Scientist: The starting design is a nanobody against a sodium-dependent phosphate transporter from Streptococcus, possibly just one domain of it.

The target sequence is: MLTNILDSSRDLERIGDHTEALLNLTDYLQRKNVEFSDAALKELEEVYRQTSDFIKDALDSVENNDIEKARSLVERHEAINKIERVLRKTHIKRLNKGECSTQVGVNFIDIISHYTRVSDHAMNLAEKVFAEQI

The nanobody sequence is: QVQLQESGGGLVQAGGSLRLSCAASGTDLRIYLSGWYRQAPGKEREFVATIDRDDDTDYADSVKGRFTISRDNAKNTVYLQMNSLKPEDTAVYYCAVLGVDSDSPGYARTYWGQGTQVTVSS

Modelled complex:
Amino acid sequence: MLTNILDSSRDLERIGDHTEALLNLTDYLQRKNVEFSDAALKELEEVYRQTSDFIKDALDSVENNDIEKARSLVERHEAINKIERVLRKTHIKRLNKGECSTQVGVNFIDIISHYTRVSDHAMNLAEKVFAEQI
Amino acid sequence: QVQLQESGGGLVQAGGSLRLSCAASGTDLRIYLSGWYRQAPGKEREFVATIDRDDDTDYADSVKGRFTISRDNAKNTVYLQMNSLKPEDTAVYYCAVLGVDSDSPGYARTYWGQGTQVTVSS
Repeated sequence: MLTNILDSSRDLERIGDHTEALLNLTDYLQRKNVEFSDAALKELEEVYRQTSDFIKDALDSVENNDIEKARSLVERHEAINKIERVLRKTHIKRLNKGECSTQVGVNFIDIISHYTRVSDHAMNLAEKVFAEQI
Repeated sequence: QVQLQESGGGLVQAGGSLRLSCAASGTDLRIYLSGWYRQAPGKEREFVATIDRDDDTDYADSVKGRFTISRDNAKNTVYLQMNSLKPEDTAVYYCAVLGVDSDSPGYARTYWGQGTQVTVSS
């Protein structure tokens, strides 16, 4: 019990850290007037929505001790990770072909990495819900 | 409601060819990854091939050089061309699609077809 409480506190702290990093990165990109293409913005919005809904549902499963909801999140987490891998490959190709600037491509990948890190920590929280029932 | 319809399975002699098709219907999907998996009797479902939205492909070692995955974006259809078929390719072949329903946005899901039987005789 104590180990799960300490691990959950660290996962919540890591979610906060990545959220703060995203806010700082967003402010930096606005100051530098970095412009993503319409396609890249749509991709960022989609990952944001998937991750945001996932975190909300993971926290809800912890708050309500909802074992079935927590178990259902495993496949969603895998889907988010697969989407991240597809988008990462897409943007590496854009960089290699000179179809976006290094600044645009690197920052896109960095944003997506922060989103997926948040989802990883949220999944760790949800896993404790169904692991405790064993 | 998303539905995946496989077709093109059947009985074929070793060394022969088949072309599987998987058409998505019922709603518009924003597709990130499509693929084929197969399950032989008494075995676990195994990966065969994938294609992403940039047409990058990946294949299981056992089918490289013999199978080709492709897609038609206009029809939301994925194909598997299977050449030089062997008896060990006998299995139920399943289409799988990772996507988001564009008409009722929710979370991303992997959708599965019902499967089509491929039988390769000696």

How does it sit?

Colleague: Against a helical face. Numbering each chain sequentially, its CDR1 Tyr32 rests on target Ile83, while Arg30 pairs with target Glu46. CDR2 forms salt bridges with target Glu43, Lys89 and Lys93. In CDR3, Leu98 lies against target Ala79, Lys82 and Ile83, Tyr107 meets target Arg76, and the backbone hydrogen-bonds to target Arg49 and Gln50. These structures and all the binding effects come from a model, with nothing measured.

Scientist: What does R30G do?

Colleague: Predicted affinity falls. Arg30 bridges to target Glu46, though it also sits near the like charge of Lys42. Glycine keeps no steady contact and the nanobody sits differently, so the bridge may help position it.

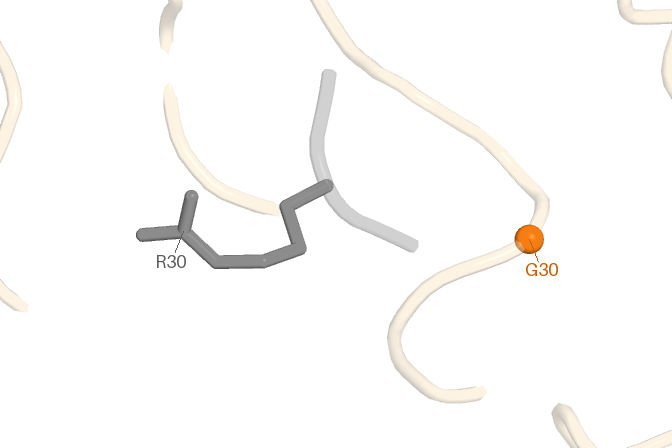
R30G, with the old binder laid onto the new pose, shows the old side chain in gray and the new in orange; target residues, blue in other close-ups, are too distant to draw. These views use one predicted model apiece and draw its polar contacts as dashes; some don't hold up in repeat predictions, and the text doesn't count them.

Scientist: And D52Q+D54N, in CDR2?

Colleague: Predicted affinity falls sharply, and the model cannot place this candidate reliably. Asp52 touches target Val86 and pairs with Lys89, while Asp54 hydrogen-bonds to target Thr90. Removing both negative charges beside target lysines may be costly, but the two effects can't be separated.

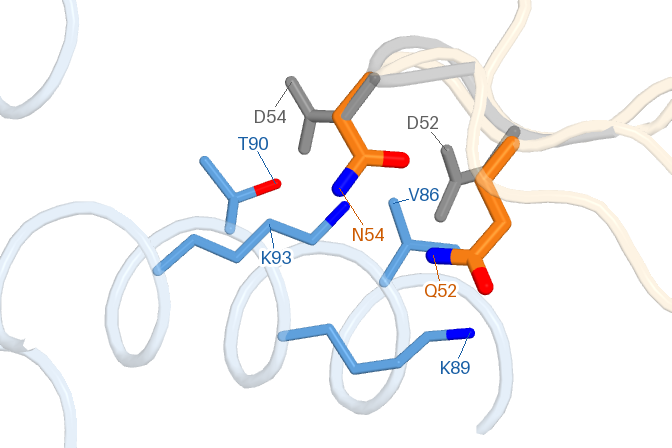
D52Q+D54N is laid onto the earlier pose, beside target Val86, Lys89, Thr90 and Lys93.

Scientist: What about Y32W?

Colleague: Predicted affinity rises, making this the current lead. Tyrosine rests on target Ile83, whereas tryptophan also reaches Glu46 and Leu87. Its broader ring probably covers more of that largely hydrophobic patch.

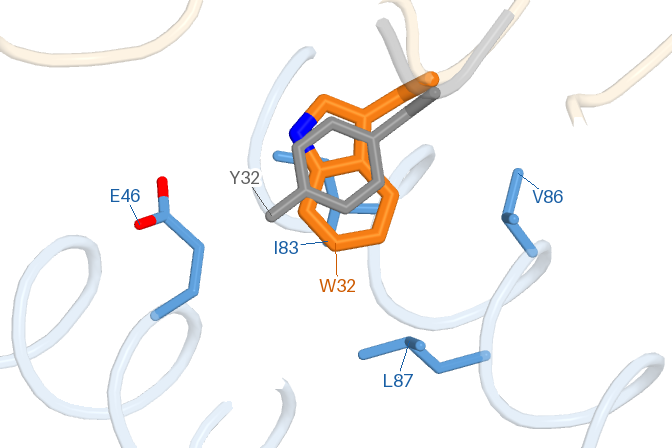
Y32W is shown with target Glu46, Ile83, Val86 and Leu87.

Scientist: How does L33T+Y107K compare with that?

Colleague: There is a large fall in predicted affinity, with no dependable placement. Leu33 only grazes target Lys82 and Val86, while Tyr107 lies against target Arg76. Lysine would replace that ring with a positive charge beside arginine, a plausible penalty, though threonine could contribute too.

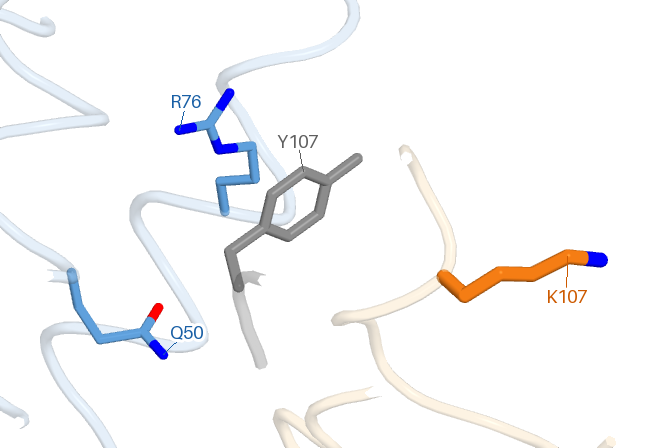
Y107K is laid onto the earlier pose, near target Gln50 and Arg76.

Scientist: And L33F alone?

Colleague: Predicted affinity falls steeply, and the binding mode becomes uncertain. Leucine's faint contact with target Lys82 and Val86 doesn't explain so large an effect. Perhaps a rigid ring fits poorly here.

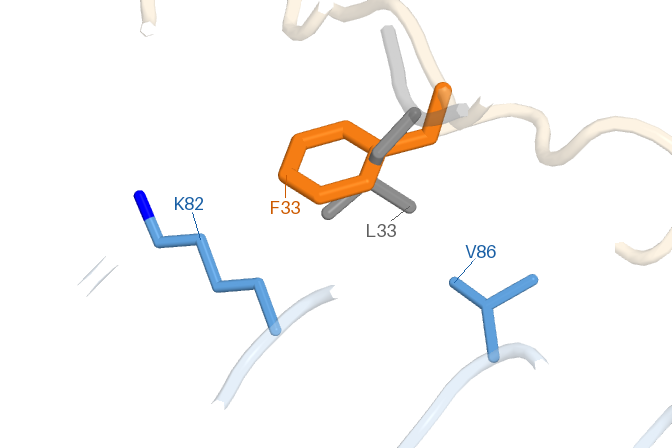
L33F is shown with target Lys82 and Val86.

Scientist: What happens with L33F+D52S+D54S+Y107H?

Colleague: Predicted affinity again falls far, with no reliable pose. In the current lead, Asp52 touches target Val86, Asp54 makes a backbone hydrogen bond with target Lys93, and Tyr107 meets target Arg76. Since L33F is damaging by itself, this says little about the serines or histidine.

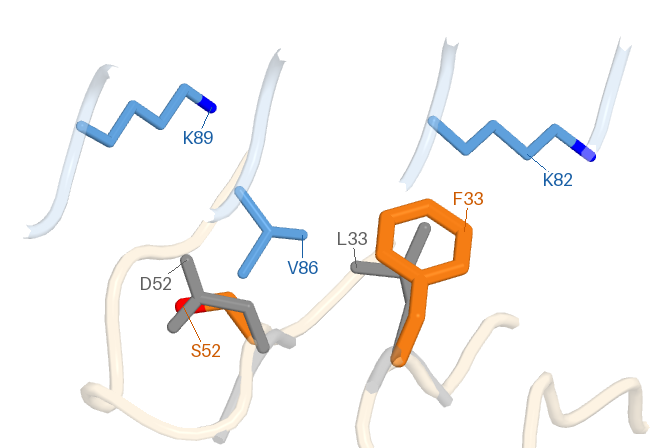
L33F and D52S are laid onto the earlier pose, with target Lys82, Val86 and Lys89.

Scientist: What does W32I give?

Colleague: A large fall in predicted affinity, and no convincing placement. Tryptophan spans target Glu46, Ile83 and Leu87. Isoleucine is hydrophobic too, but probably lacks the reach and flat surface to cover them.

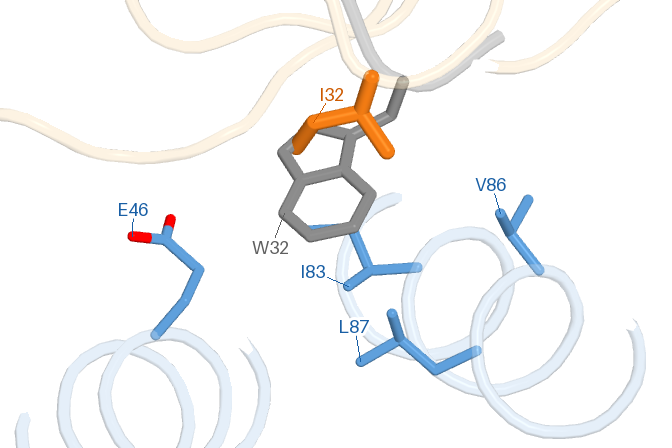
W32I is shown with target Glu46, Ile83, Val86 and Leu87.

Scientist: How about D52N+D54E?

Colleague: Predicted affinity is about unchanged, so the current lead stays. Asn52 only brushes target Val86 and Thr90. Glu54 trades the backbone bond with target Lys93 for contact with Thr90 and a salt bridge to Arg94. Elsewhere, binder Trp32, Asp56 and Leu98 gain contacts. The gains and losses may offset each other, and position 52 evidently needn't be charged in this setting.

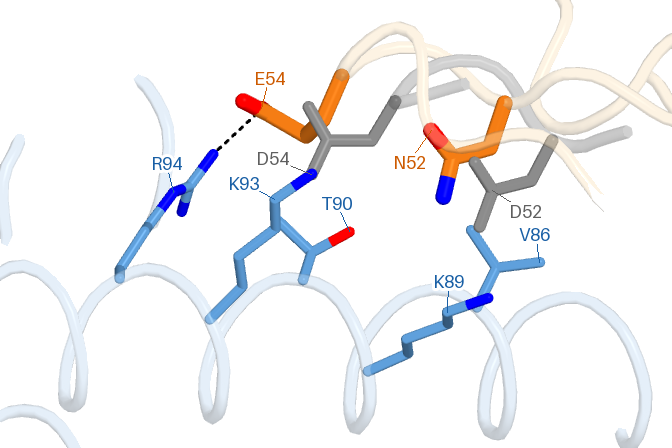
D52N+D54E is shown with target Val86, Lys89, Thr90, Lys93 and Arg94.

Scientist: And L33E+V100I?

Colleague: Predicted affinity rises, and this candidate becomes the current lead. Val100 only skims target Glu46, Arg49 and Gln50, but the larger Ile100 settles against Glu46 and Ile83. Glu33 has no steady contact where leucine had faint ones. Binder Leu98 gains target Ile83 and Ala108 gains target Ala79, although Trp32 loses target Glu46 and Arg53 nears the like charge of target Arg94. Closer CDR3 packing is a plausible cause, but neither mutation is isolated.

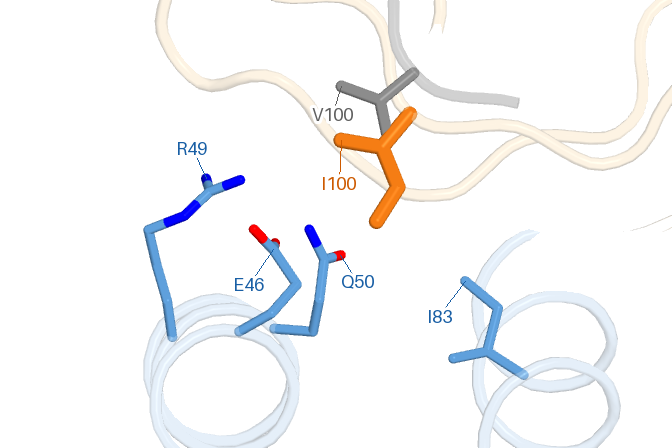
V100I is shown with target Glu46, Arg49, Gln50 and Ile83.

Scientist: What does D54Y do to that design?

Colleague: Predicted affinity falls sharply. Asp54 touches and hydrogen-bonds to target Thr90. Tyrosine still touches Thr90, leans on Arg94 and hydrogen-bonds to Glu43 and Arg94, but binder Ile100 loses target Ile83. Fitting the ring may disturb packing elsewhere, though the contacts don't account for the size of the fall.

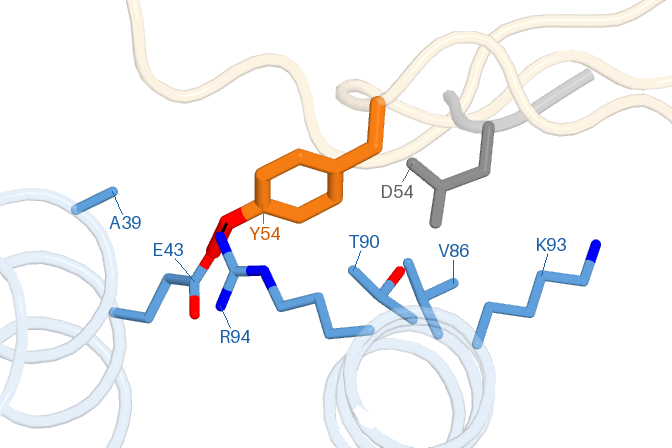
D54Y is shown with target Ala39, Glu43, Val86, Thr90, Lys93 and Arg94.

Scientist: And G106K, in CDR3?

Colleague: Predicted affinity falls. Glycine's backbone bonds to target Arg49 and Gln50, and lysine keeps only the Arg49 bond. Binder Leu98 and Ile100 also lose target Ile83, and Ala108 loses target Ala79, suggesting that the loop sits less snugly in this background.

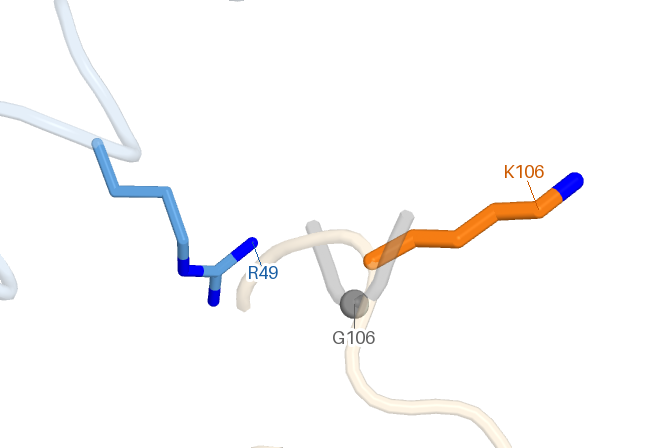
G106K is shown beside target Arg49.

Scientist: How does D56T+L98I+G106F+Y107R fare?

Colleague: Predicted affinity falls a long way, and no pose is trustworthy. The mutations touch Asp56's bridge to target Lys89, Leu98's fit against target Ala79, Lys82 and Ile83, Gly106's backbone bonds, and Tyr107's contacts with target Asp57 and Arg76. Arginine beside Arg76 could be repelled, but no single mutation can be blamed.

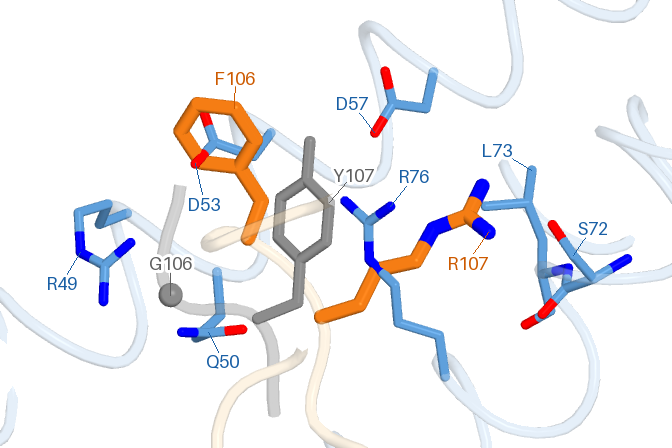
G106F and Y107R are laid onto the earlier pose, with target residues including Arg49, Gln50, Asp57 and Arg76.

Scientist: What about L29F+R53L+D54Y+G106K?

Colleague: Predicted affinity rises, and all these mutations pass into the current lead. Position 29 has no steady contact before or after. Leu53 gives up arginine's bridge to target Glu43, escapes its like-charge approach to Arg94, and just brushes Val86. Tyr54 now hydrogen-bonds to target Glu43 and lies across Val86, Leu87 and Thr90. Lys106 keeps the backbone bond to target Gln50, losing the one to Arg49. Binder Asp56, Ile100 and Ala108 gain packing, while Trp32 loses target Val86.

Scientist: Yet D54Y and G106K each lower predicted affinity alone.

Colleague: So their setting matters. Removing binder Arg53 may let tyrosine settle on the hydrophobic patch, but that is an inference, and the gain belongs to the combination.

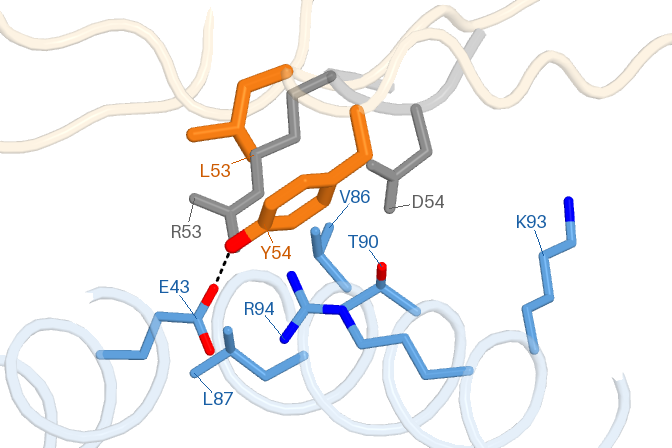
D54Y and R53L are shown with target Glu43, Val86, Leu87, Thr90, Lys93 and Arg94.

Scientist: What follows from R109E?

Colleague: A steep fall in predicted affinity. Arg109 merely grazes target Ala79, and glutamate makes no steady contact. Binder Tyr54, Leu98 and Ile100 lose target Leu87, Ile83 and Gln50 respectively, although Trp32 regains target Val86. The local contact explains little, so the charge reversal may act indirectly, perhaps through loop shape.

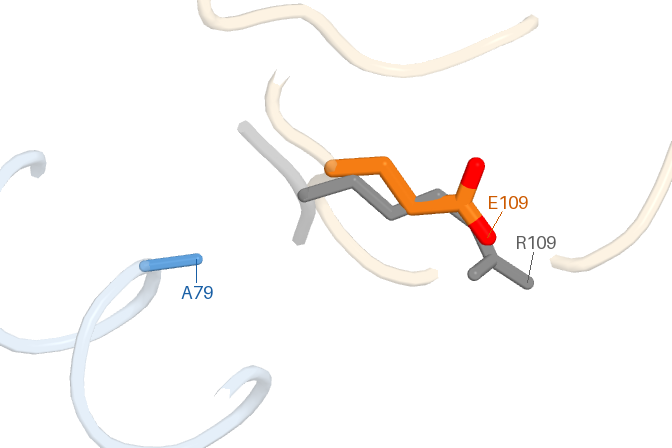
R109E is shown beside target Ala79.

Scientist: And L98R+R109A?

Colleague: Predicted affinity falls heavily, leaving the placement unresolved. Leu98 fits against target Ala79, Lys82 and Ile83, where arginine would bring a positive charge to nonpolar surface beside a lysine. Losing Arg109, despite its faint contact with target Ala79, may matter too.

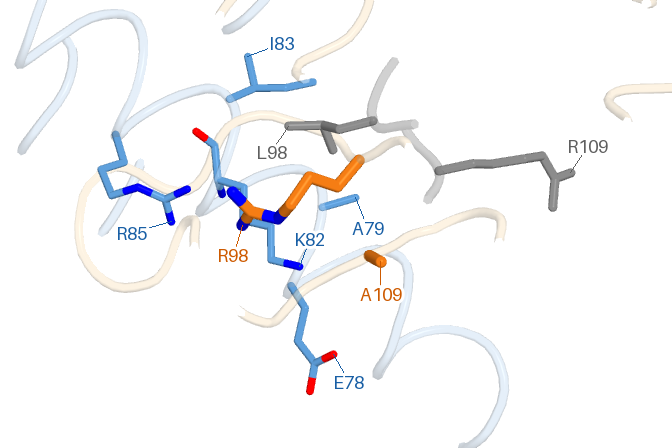
L98R+R109A is laid onto the earlier pose, with target Glu78, Ala79, Lys82, Ile83 and Arg85.

Scientist: What does A108V change?

Colleague: Predicted affinity falls. Valine retains alanine's backbone bond to target Gln50 and its contact with Ala79 and Ile80, and adds packing against Gln50 and Ile83. Binder Ile100 loses those same two partners, though Trp32 gains target Glu46. The added bulk seems to displace a neighbour.

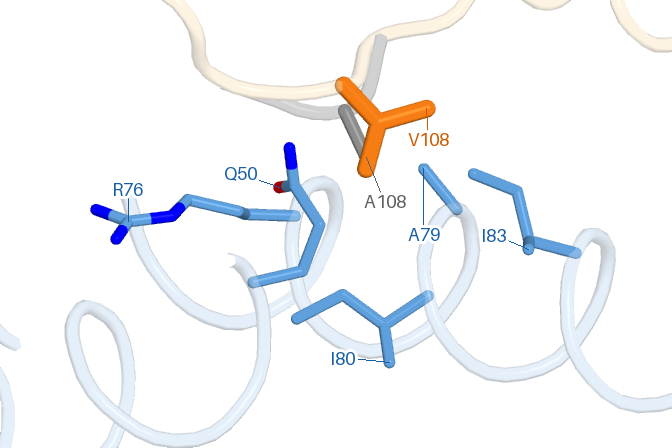
A108V is shown with target Gln50, Arg76, Ala79, Ile80 and Ile83.

Scientist: How about W32F+L53I?

Colleague: Here predicted affinity falls. Phe32 keeps target Ile83 but loses Leu87, and Ile53 lacks leucine's light touch on target Val86. Binder Tyr54 also loses target Val86 and Leu87, and Asp56 stops resting against target Lys89. Thinner hydrophobic coverage is a likely reason, from either mutation or both.

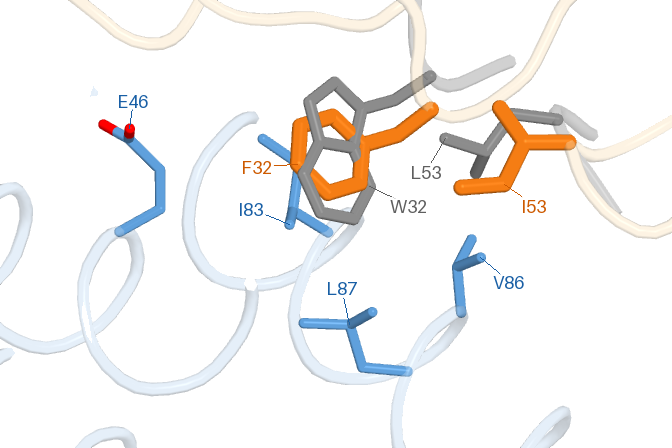
W32F+L53I is shown with target Glu46, Ile83, Val86 and Leu87.

Scientist: And W32I+Y54Q+G99L+T110W?

Colleague: Predicted affinity falls sharply, and the model finds no convincing arrangement. Both rings covering target Leu87 go, and bulk arrives where Gly99 skims target Ile83 and Thr110 skims target Ala79 and Lys82. W32I is damaging alone in an earlier design, but the others' shares are unknown.

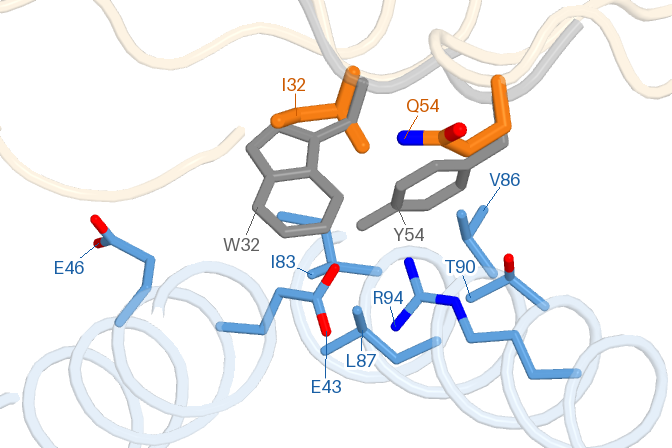
Y54Q and W32I are laid onto the earlier pose, with target residues including Glu43, Ile83, Val86, Leu87 and Thr90.

Scientist: Which design is best overall?

Colleague: The one carrying L29F+Y32W+L33E+R53L+D54Y+V100I+G106K. Its predicted affinity is far above the start's, and its interface is confidently modelled, with binder Glu33 now bridging to target Arg85 and touching Val86.

Its sequence is: QVQLQESGGGLVQAGGSLRLSCAASGTDFRIWESGWYRQAPGKEREFVATIDLYDDTDYADSVKGRFTISRDNAKNTVYLQMNSLKPEDTAVYYCAVLGIDSDSPKYARTYWGQGTQVTVSS

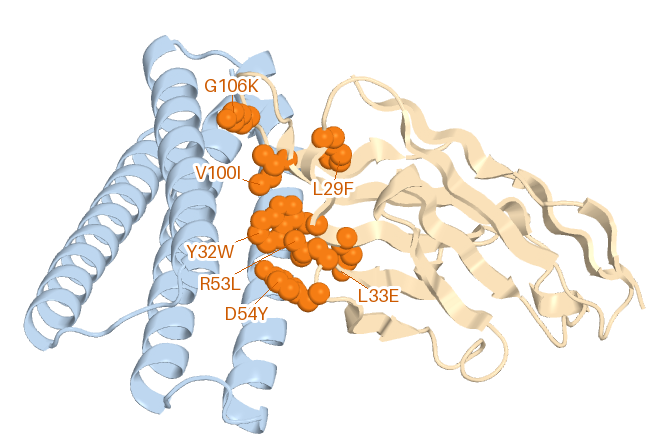
The final complex shows the target in pale blue and the binder in pale orange, with side chains that differ from the start as orange spheres.

Scientist: So what does this target want from a binder?

Colleague: The predictions favor covering its hydrophobic strip of Ala79, Ile80, Ile83, Val86 and Leu87. On the binder, that means a broad tryptophan at 32, aliphatic Leu98 and Ile100, and a small alanine at 108, whose backbone bonds to target Gln50. Tyr54 extends the coverage and reaches target Glu43, but is favored only alongside its companion mutations.

Around that strip, the best design sets binder Glu33 against target Arg85, Asp56 against target Lys89 and Lys93, and Tyr107 against target Arg76, with Asp52 touching target Val86. The predictions argue against a smaller side chain at binder position 32, phenylalanine at 33, extra bulk at 108, glycine at 30 and glutamate at 109. They also disfavor positive charges at 98 and 107, though that evidence comes only from combined mutations.